Designing a minibinder for a bacterial DUF1573 domain-containing protein

Target, a DUF1573 domain-containing protein: MPPGGEGKIKVSFKTSGYGGRTMKKVILVKTDDLEKKKFNLIVTGQVEKVVEIDPLSVYLEGKPGDTLEAVVNITPSEKYMFSILGLEQKINTKIKARLIEPEGDTKSWQIKIKSTSDTADDLYEVLTLKTDSQYKPRLTIRVYAIFLKKQEPKS

Starting binder: DPVESATVTVTMVEGATYTITFTLERDPERGRYVIRAEVDSSNATEVRVGEPGEISSPAKSFRILAAEVDD

The two are predicted to dock like this:
């Protein structure tokens, strides 16, 4: 190698979980120059989202005999468009979910959620959506449904 | 004692893995290093990289001893 101040610095990173956020990485470079022992290389940038999910966690509360309902809206980014291929539930519970394809001019998918219980219950479900996205092949939505008995009035 | 910094801006997409290679090239007429970044990804098709950065270099040459990511 010829003498001189040439070189390469290589870094790798993953952007999972950073959608919609600014990422910043600081690399401290050390040298053999007594007048420039160190300096920073800063990598910064916006991490674009692939999908908007609202809400990501569903919280339902009611009394035994109530029908609890929620809707989750899932909107792929126009730049990183994808389709949802299926909906899977792993916990067979009193929580029912149905995937609704976009209609008309909308680009949003929906999940309609219903939960019922005849008794006081603390229910939990994980909904897993398969997609054809190269960036987000799976989406996860957590559902909590709580059925509480009303405290009886004293006689 | 402040530490000089050079900044490179990159636009990324979530759910990808990126590798950034910085190349430091000496510009002896200006007394600086020009820092260029090349960004690659194993699973992203769009990568946007901003302008090169610069670092002052009072010495005519130096060697890089270490590079550490500060989290």
């Amino acid at each position: 190698m010829p003498p001189g101040g040439e070189g390469k610095i290589k870094v790798s990173f993953k952007t999972s979980g950073y959608g919609g956020r600014t990422m910043k990485k600081v690399i401290l470079v050390k040298t053999d120059d007594l007048e420039k022992k160190k300096f920073n290389l800063i990598v910064t940038g916006q991490v674009e989202k692939v999908v908007e999910i609202d809400p990501l966690s569903v919280y339902l509360e009611g009394k035994p005999g109530d029908t609890l309902e929620a809707v989750v809206n899932i909107t792929p980014s126009e730049k990183y468009m994808f389709s949802i291929l299926g909906l899977e539930q792993k916990i067979n519970t009193k929580i029912k979910a149905r995937l609704i394809e976009p209609e008309g001019d909308t680009k949003s998918w929906q999940i309609k959620i219903k939960s019922t219980s005849d008794t006081a219950d603390d229910l939990y479900e994980v909904l897993t959506l398969k997609t054809d996205s190269q960036y987000k092949p799976r989406l996860t939505i957590r559902v909590y449904a709580i059925f509480l008995k009303k405290q009886e009035p004293k006689s | 004692d402040p530490v000089e910094s050079a900044t490179v801006t990159v636009t990324m997409v979530e759910g990808a893995t990126y590798t950034i290679t910085f190349t430091l090239e000496r510009d002896p007429e200006r007394g600086r290093y020009v820092i260029r970044a090349e960004v690659d990804s194993s699973n992203a098709t769009e990568v946007r990289v901003g302008e090169p950065g610069e670092i002052s270099s009072p010495a005519k040459s130096f060697r890089i001893l270490a590079a550490e990511v500060d989290d």

All structures here are predicted, and every effect comes from scoring a modelled interface rather than from measurement.

1. Problem: What do S5A, in the binder's first strand, and N43L, in a loop, do to the starting design? Solution: Predicted binding is unchanged. Position 5 trades contact with target I42 for F39 and a backbone hydrogen bond to N40. Position 43 gives up its backbone bond to target Q134 and leans on Y135. Binder E4 also loses its salt bridge to target K36. Gains and losses may cancel, and the starting design remains the baseline.

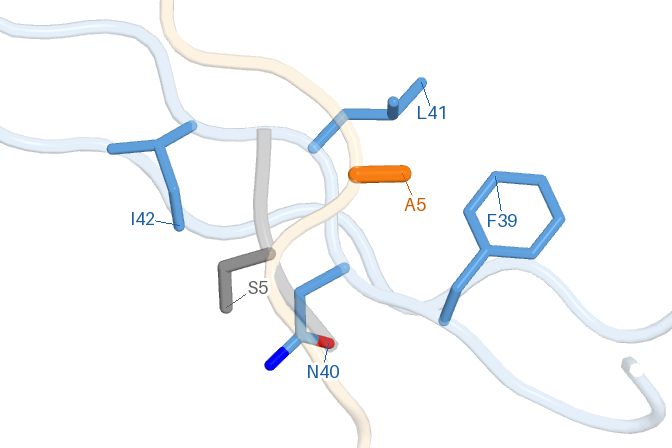
S5A beside target F39, N40, L41 and I42, with the old side chain in gray, the new one in orange and target residues in blue. Only one of the repeated predictions is pictured each time, with dashes for its possible hydrogen bonds; the text follows the consensus of the predictions, so the two can differ.

2. Problem: How does the binder respond to V10P in strand 1 and A59G in a loop? Solution: The calculation has no preference, so the baseline stays. Proline has no amide hydrogen to donate, and position 10 loses its backbone bond to target T44, resting against V43 instead. G59 forms a backbone bond to target D33, which alanine only grazed, and this may compensate.

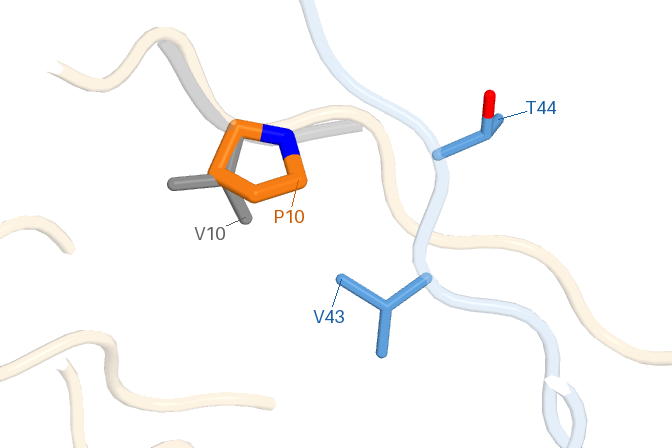
V10P with target V43 and T44.

3. Problem: What happens with two methionines, V13M in a loop and A67M in strand 5? Solution: Predicted binding holds steady. M13 keeps target T15 and Y135 as partners but exchanges Y80 for E48 and V50. M67 reaches beyond target I9 to G7 and V29. Meanwhile, binder M12 loses touch with target M23 and V47. The longer chains seem to redistribute the packing, and neither is kept.

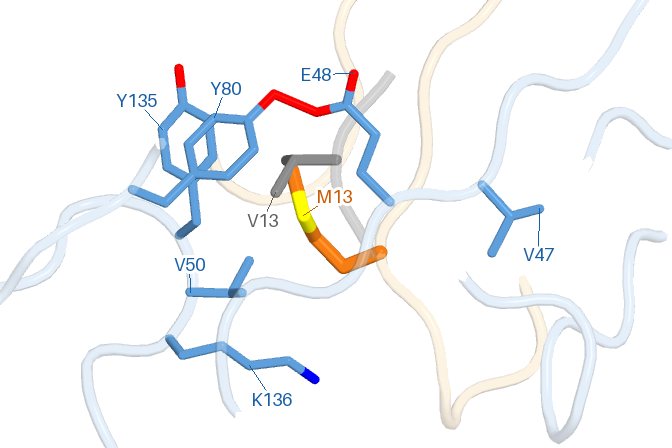
V13M among target V47, E48, V50, Y80, Y135 and K136.

4. Problem: What comes of the loop mutation T45D together with A66S in strand 5? Solution: Predicted binding is stronger. T45 only brushed target Q134 and Y135, whereas D45 makes a backbone hydrogen bond to Y135. S66 retains the backbone pairing with target K30 but no longer packs against it. The new bond may help, as may a negative charge near a lysine-rich target, though neither mutation is tested alone. Both enter the baseline.

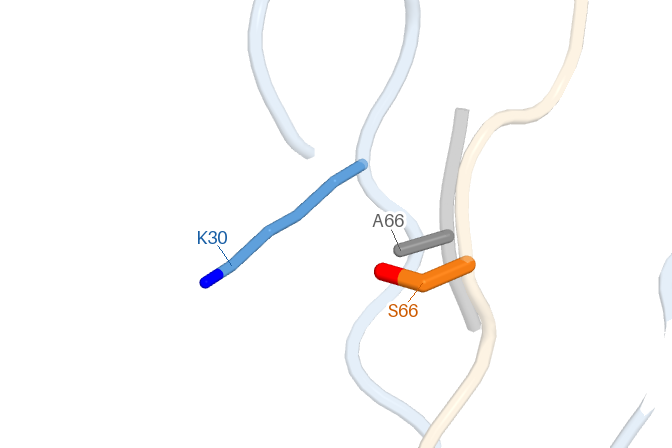
A66S next to target K30.

5. Problem: How do the larger side chains of V8L, in strand 1, and M12F, in the following loop, fare? Solution: They tie with the baseline by the score and are dropped. L8 makes the same backbone bonds to target I42 and T44 as valine. F12 keeps methionine's partners, including target F13, M23 and V47, and adds packing against V43 and Q46. Binder E14 shifts from target K49 and V50 toward S16, G17 and G19. The site appears to have room for a ring, with no evident benefit.

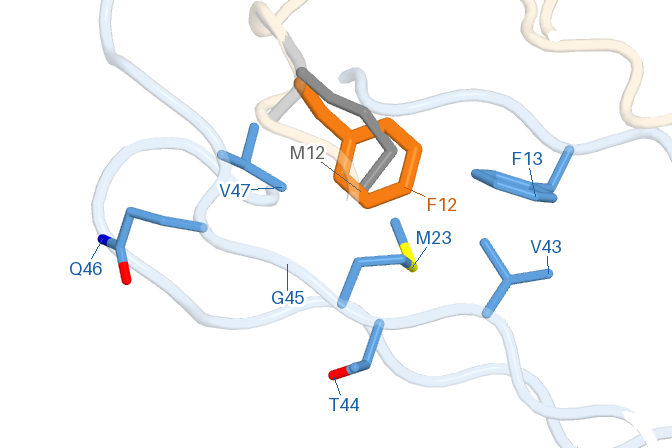
M12F with target F13, M23, V43, T44, G45, Q46 and V47.

6. Problem: What is the effect of A6V in strand 1 with G15L in a loop? Solution: The pair is expected to reduce affinity. V6 keeps the backbone bonds to target N40 and I42 and adds contact with L41. L15 still bonds to target T15 and now also to K136, while binder E14 leaves target K49 and V50. The contacts offer no clear cause, although glycine may permit a loop shape that leucine resists. The baseline stands.

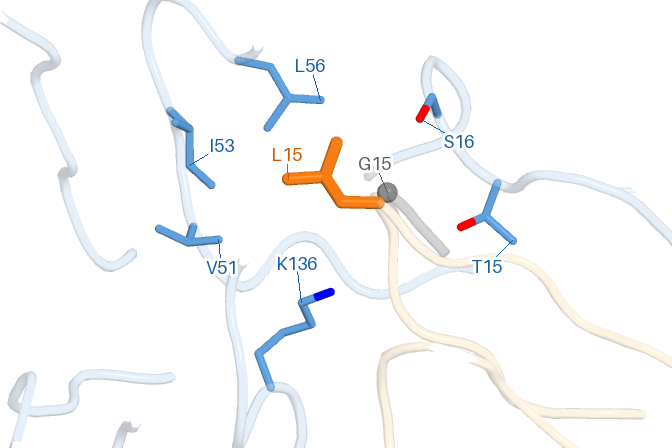
G15L near target T15, S16, V51, I53, L56 and K136, with the old binder superimposed on the new pose.

7. Problem: What follows from V3W, near the binder's N-terminus, and I55D in strand 4? Solution: Predicted binding is much weaker, and both are discarded. W3 extends valine's contacts with target K38 and F39 to L28 and K37. I55 lay against target F39, but D55 finds no lasting partner. Placing a charge where a greasy side chain met an aromatic ring is a plausible cause, though the bulky tryptophan could contribute.

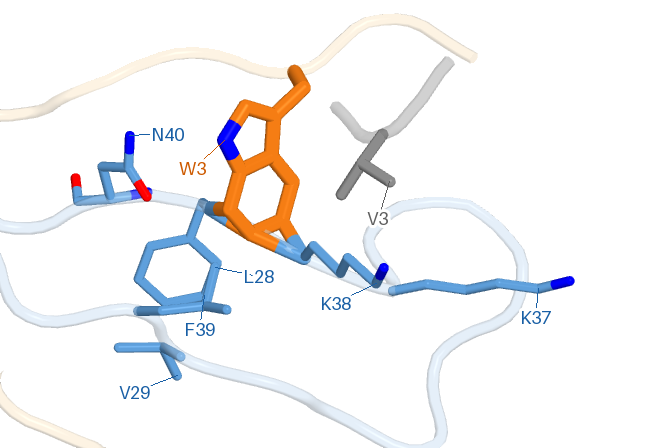
V3W with target L28, V29, K37, K38, F39 and N40, the old binder overlaid on the new pose.

8. Problem: Where do S5Y in strand 1 and S66G in strand 5 leave the design? Solution: It is inferior by the score, so the baseline is retained. Y5 lies against target N40 instead of I42. Nearby, binder V3 loses target K38 and F39, and E4 loses K36, although binder D45 gains a salt bridge to target K79. G66 preserves the backbone bond to target K30. Glycine may make that strand too flexible, or tyrosine may fit poorly.

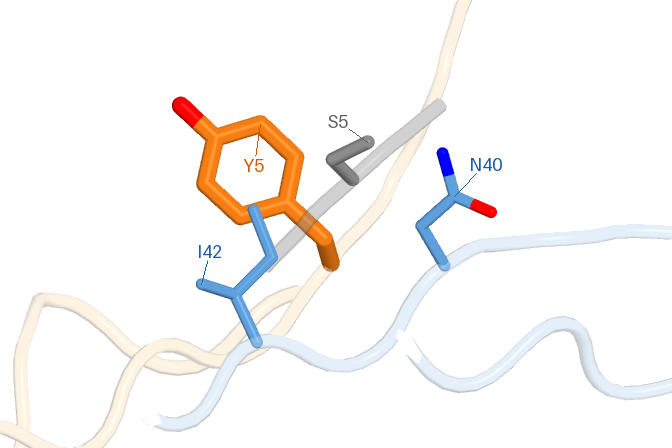
S5Y beside target N40 and I42.

9. Problem: What do V8A in strand 1 and G31D in a loop bring? Solution: The pair is expected to enhance affinity. A8 keeps the backbone bonds to target I42 and T44, and position 31 has no stable target contact before or after. The gains lie elsewhere: binder I20 meets target V11, T23 meets K8, and S57 hydrogen bonds to D33. A smaller side chain may let the strands settle, or the added charge may suit the target's lysines. Both mutations join the baseline.

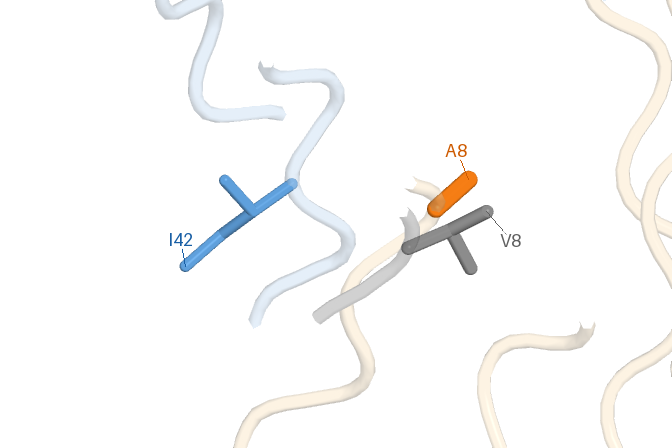
V8A next to target I42.

10. Problem: How does the N-terminal segment take V3S and A6Y? Solution: Predicted binding is reduced, and neither is adopted. S3 loses valine's packing against target K38 and F39, plausibly because it is small and polar. Y6 maintains the backbone pairing with target N40 and I42 and touches L41, as V6 did in round 6. Both enlargements of A6 occur in disfavored pairs, hinting that alanine suits this spot.

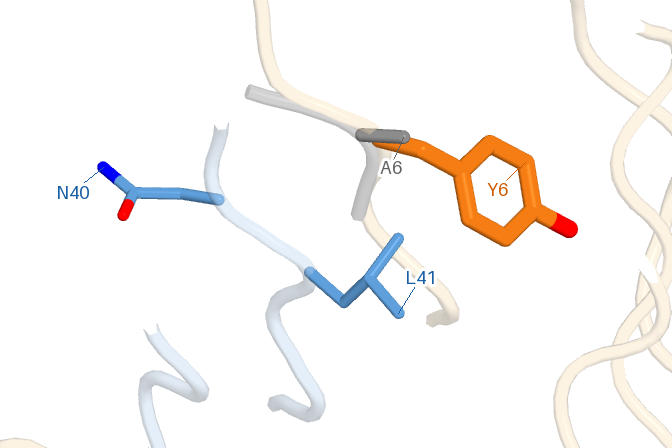
A6Y with target N40 and L41.

11. Problem: What changes with S5T in strand 1 and A59S in a loop? Solution: Predicted binding stays about level. Threonine's extra methyl group accompanies a new contact with target N40, while I42 is retained. S59 loses alanine's faint contact with target D33, and the binder's S56 backbone bond to target K36 and S57 bond to D33 disappear. Small residues seem tolerated at both positions, but the baseline does not move.

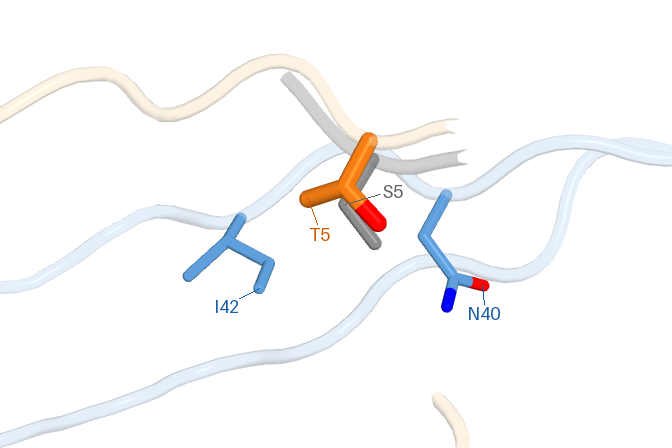
S5T beside target N40 and I42.

12. Problem: What is the result of the loop mutations S42T and D45V? Solution: The calculation disfavors them, so both are set aside. Neither serine nor threonine at binder position 42 holds on to the target. V45 packs against target Y135, which D45 only skims in the current baseline, yet that brings no net benefit. Together with round 4, this suggests that aspartate's charge or polarity matters more here than nonpolar contact, although S42T is not ruled out.

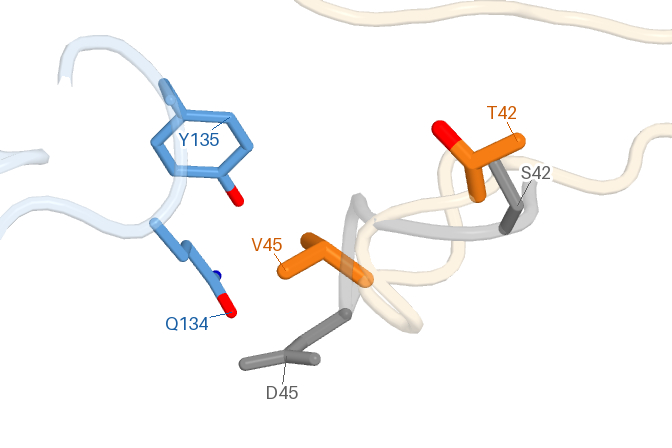
D45V and S42T with target Q134 and Y135.

13. Problem: How do F22L in strand 2 and Y33F in strand 3 affect the interface? Solution: Predicted binding is far weaker, and the baseline is kept. F22 spans a hydrophobic patch made of target I27, L41 and V43. L22 keeps the backbone bond to target I9 but reaches only L41 in that patch, and binder I20 loses target V11. Position 33 has no persistent target contact either way, so an underfilled patch is the likelier explanation.

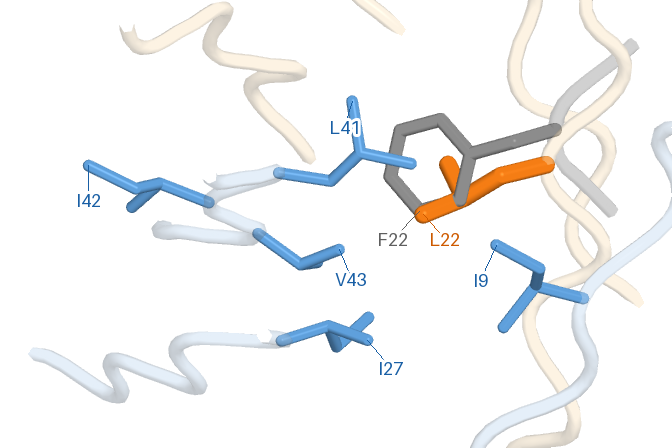
F22L among target I9, I27, L41, I42 and V43.

14. Problem: What happens when A8L in strand 1 accompanies I20T in strand 2? Solution: The combination is expected to reduce affinity and is not kept. L8 preserves the backbone bonds to target I42 and T44. T20 still pairs with the backbone of target V11 but loses isoleucine's packing against V11, F13 and V43. A shorter, polar residue probably serves this greasy surface poorly, though A8L also undoes part of round 9.

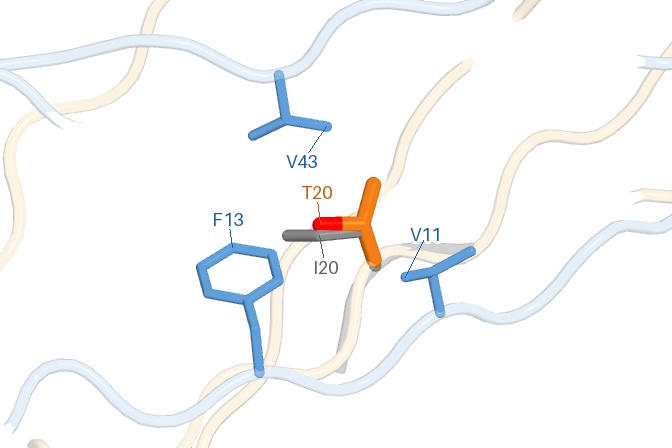
I20T with target V11, F13 and V43.

15. Problem: How do the loop mutations A16H and A59N compare with the baseline? Solution: They are inferior by the score and are left out. H16 keeps its backbone bonds to target T15 and adds contact with Y135. N59 packs against target D33 and hydrogen bonds to it. However, binder N43 loses its bond to target Q134, and I20 loses target V11. The larger residues may disturb their surroundings, but the cause is uncertain.

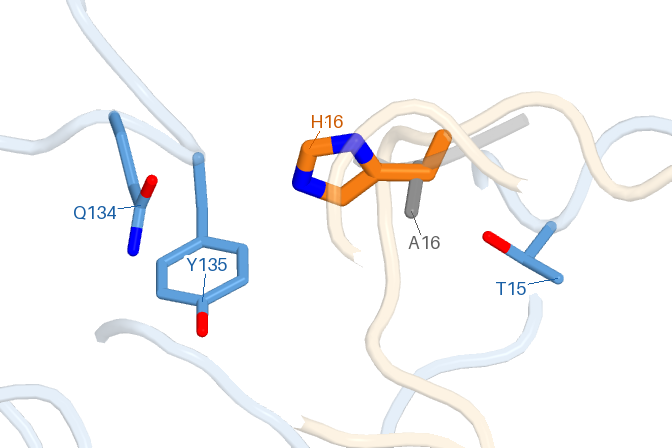
A16H near target T15, Q134 and Y135.

16. Problem: What do the conservative loop mutations E4D and V13I do? Solution: Predicted binding is sharply reduced, so the baseline stays. D4 keeps the salt bridge to target K36 and the backbone bond to N40, while I13 keeps target T15, Y80 and Y135. Binder E14 loses packing against target K49, V50 and K136. Yet E14 also shifts in round 5 without a penalty, so the contacts do not account for a drop this large.

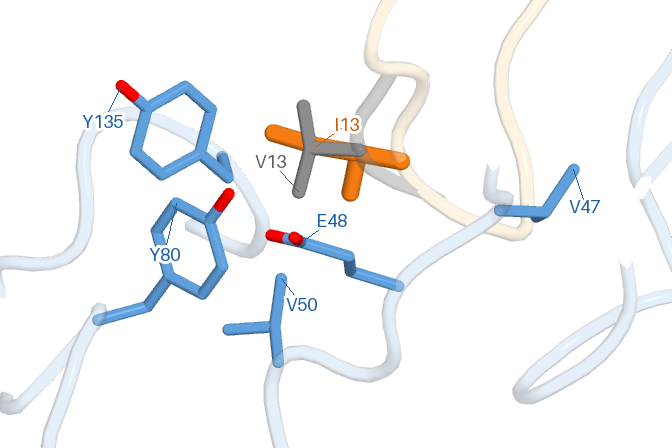
V13I with target V47, E48, V50, Y80 and Y135.

17. Problem: What is the effect of Y18I in strand 2 with D70W near the C-terminus? Solution: Predicted binding is weaker, and neither is carried forward. I18 retains tyrosine's contacts with target F13 and T15, and W70 retains the backbone bond to target V26. Binder T17 loses target K14, and E14 loses K49 and V50. Isoleucine may cover F13 less well than a ring, or removing an acid near target K25 may be costly.

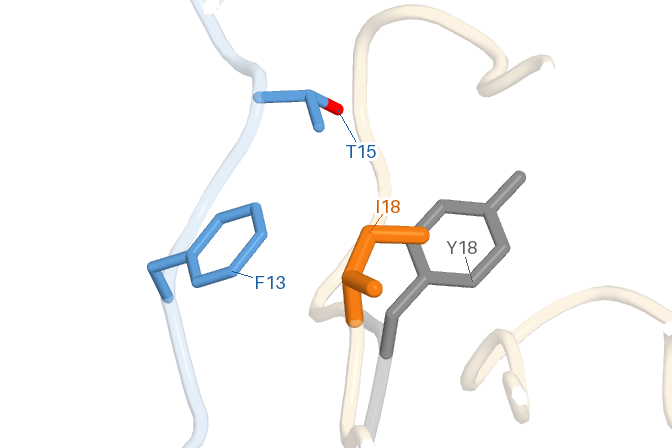
Y18I beside target F13 and T15.

The best design overall is the baseline from round 9. It carries V8A, G31D, T45D and A66S, has a confidently modelled interface, and is predicted to bind more strongly than the starting binder.

Final binder: DPVESATATVTMVEGATYTITFTLERDPERDRYVIRAEVDSSNADEVRVGEPGEISSPAKSFRILSAEVDD

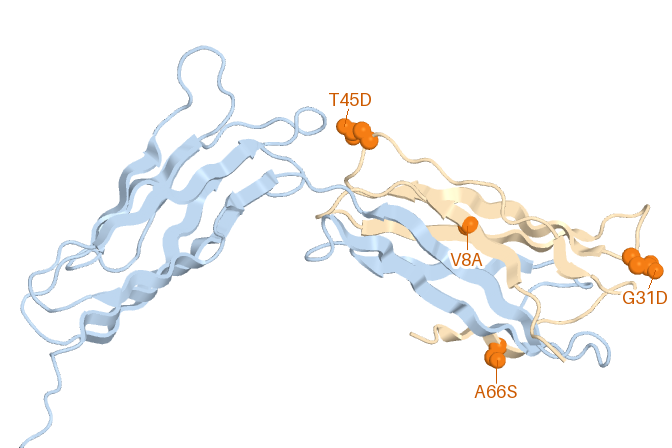
The final complex, with the target in pale blue, the binder in pale orange and side chains that differ from the start as orange spheres.

For this target, the predictions favor a binder that pairs backbone to backbone along exposed strands. Binder strand 1 follows target N40 to T44, strand 2 follows I9 to F13, and the C-terminal segment follows V26 to D32. Small side chains suit strand 1, with alanine at 6 and 8 and serine, alanine or threonine at 5.

Hydrophobic side chains appear to anchor this framework. The calculations favor keeping binder F22 over target I27, L41 and V43, I20 against V11, F13 and V43, and V3 and I55 on F39. Binder position 12 accepts methionine or phenylalanine. Around the edges, the favored design has aspartates at 31 and 45, while binder E4, E14 and D71 form salt bridges to target K36, K136 and K25.

The predictions argue against shrinking the anchors or making them polar, and against adding bulk merely to gain contacts. They also urge caution around binder V13 to A16, where V13M is tolerated but pairs containing V13I, G15L or A16H are disfavored. Because every round changes two residues, these preferences for individual positions remain inferences.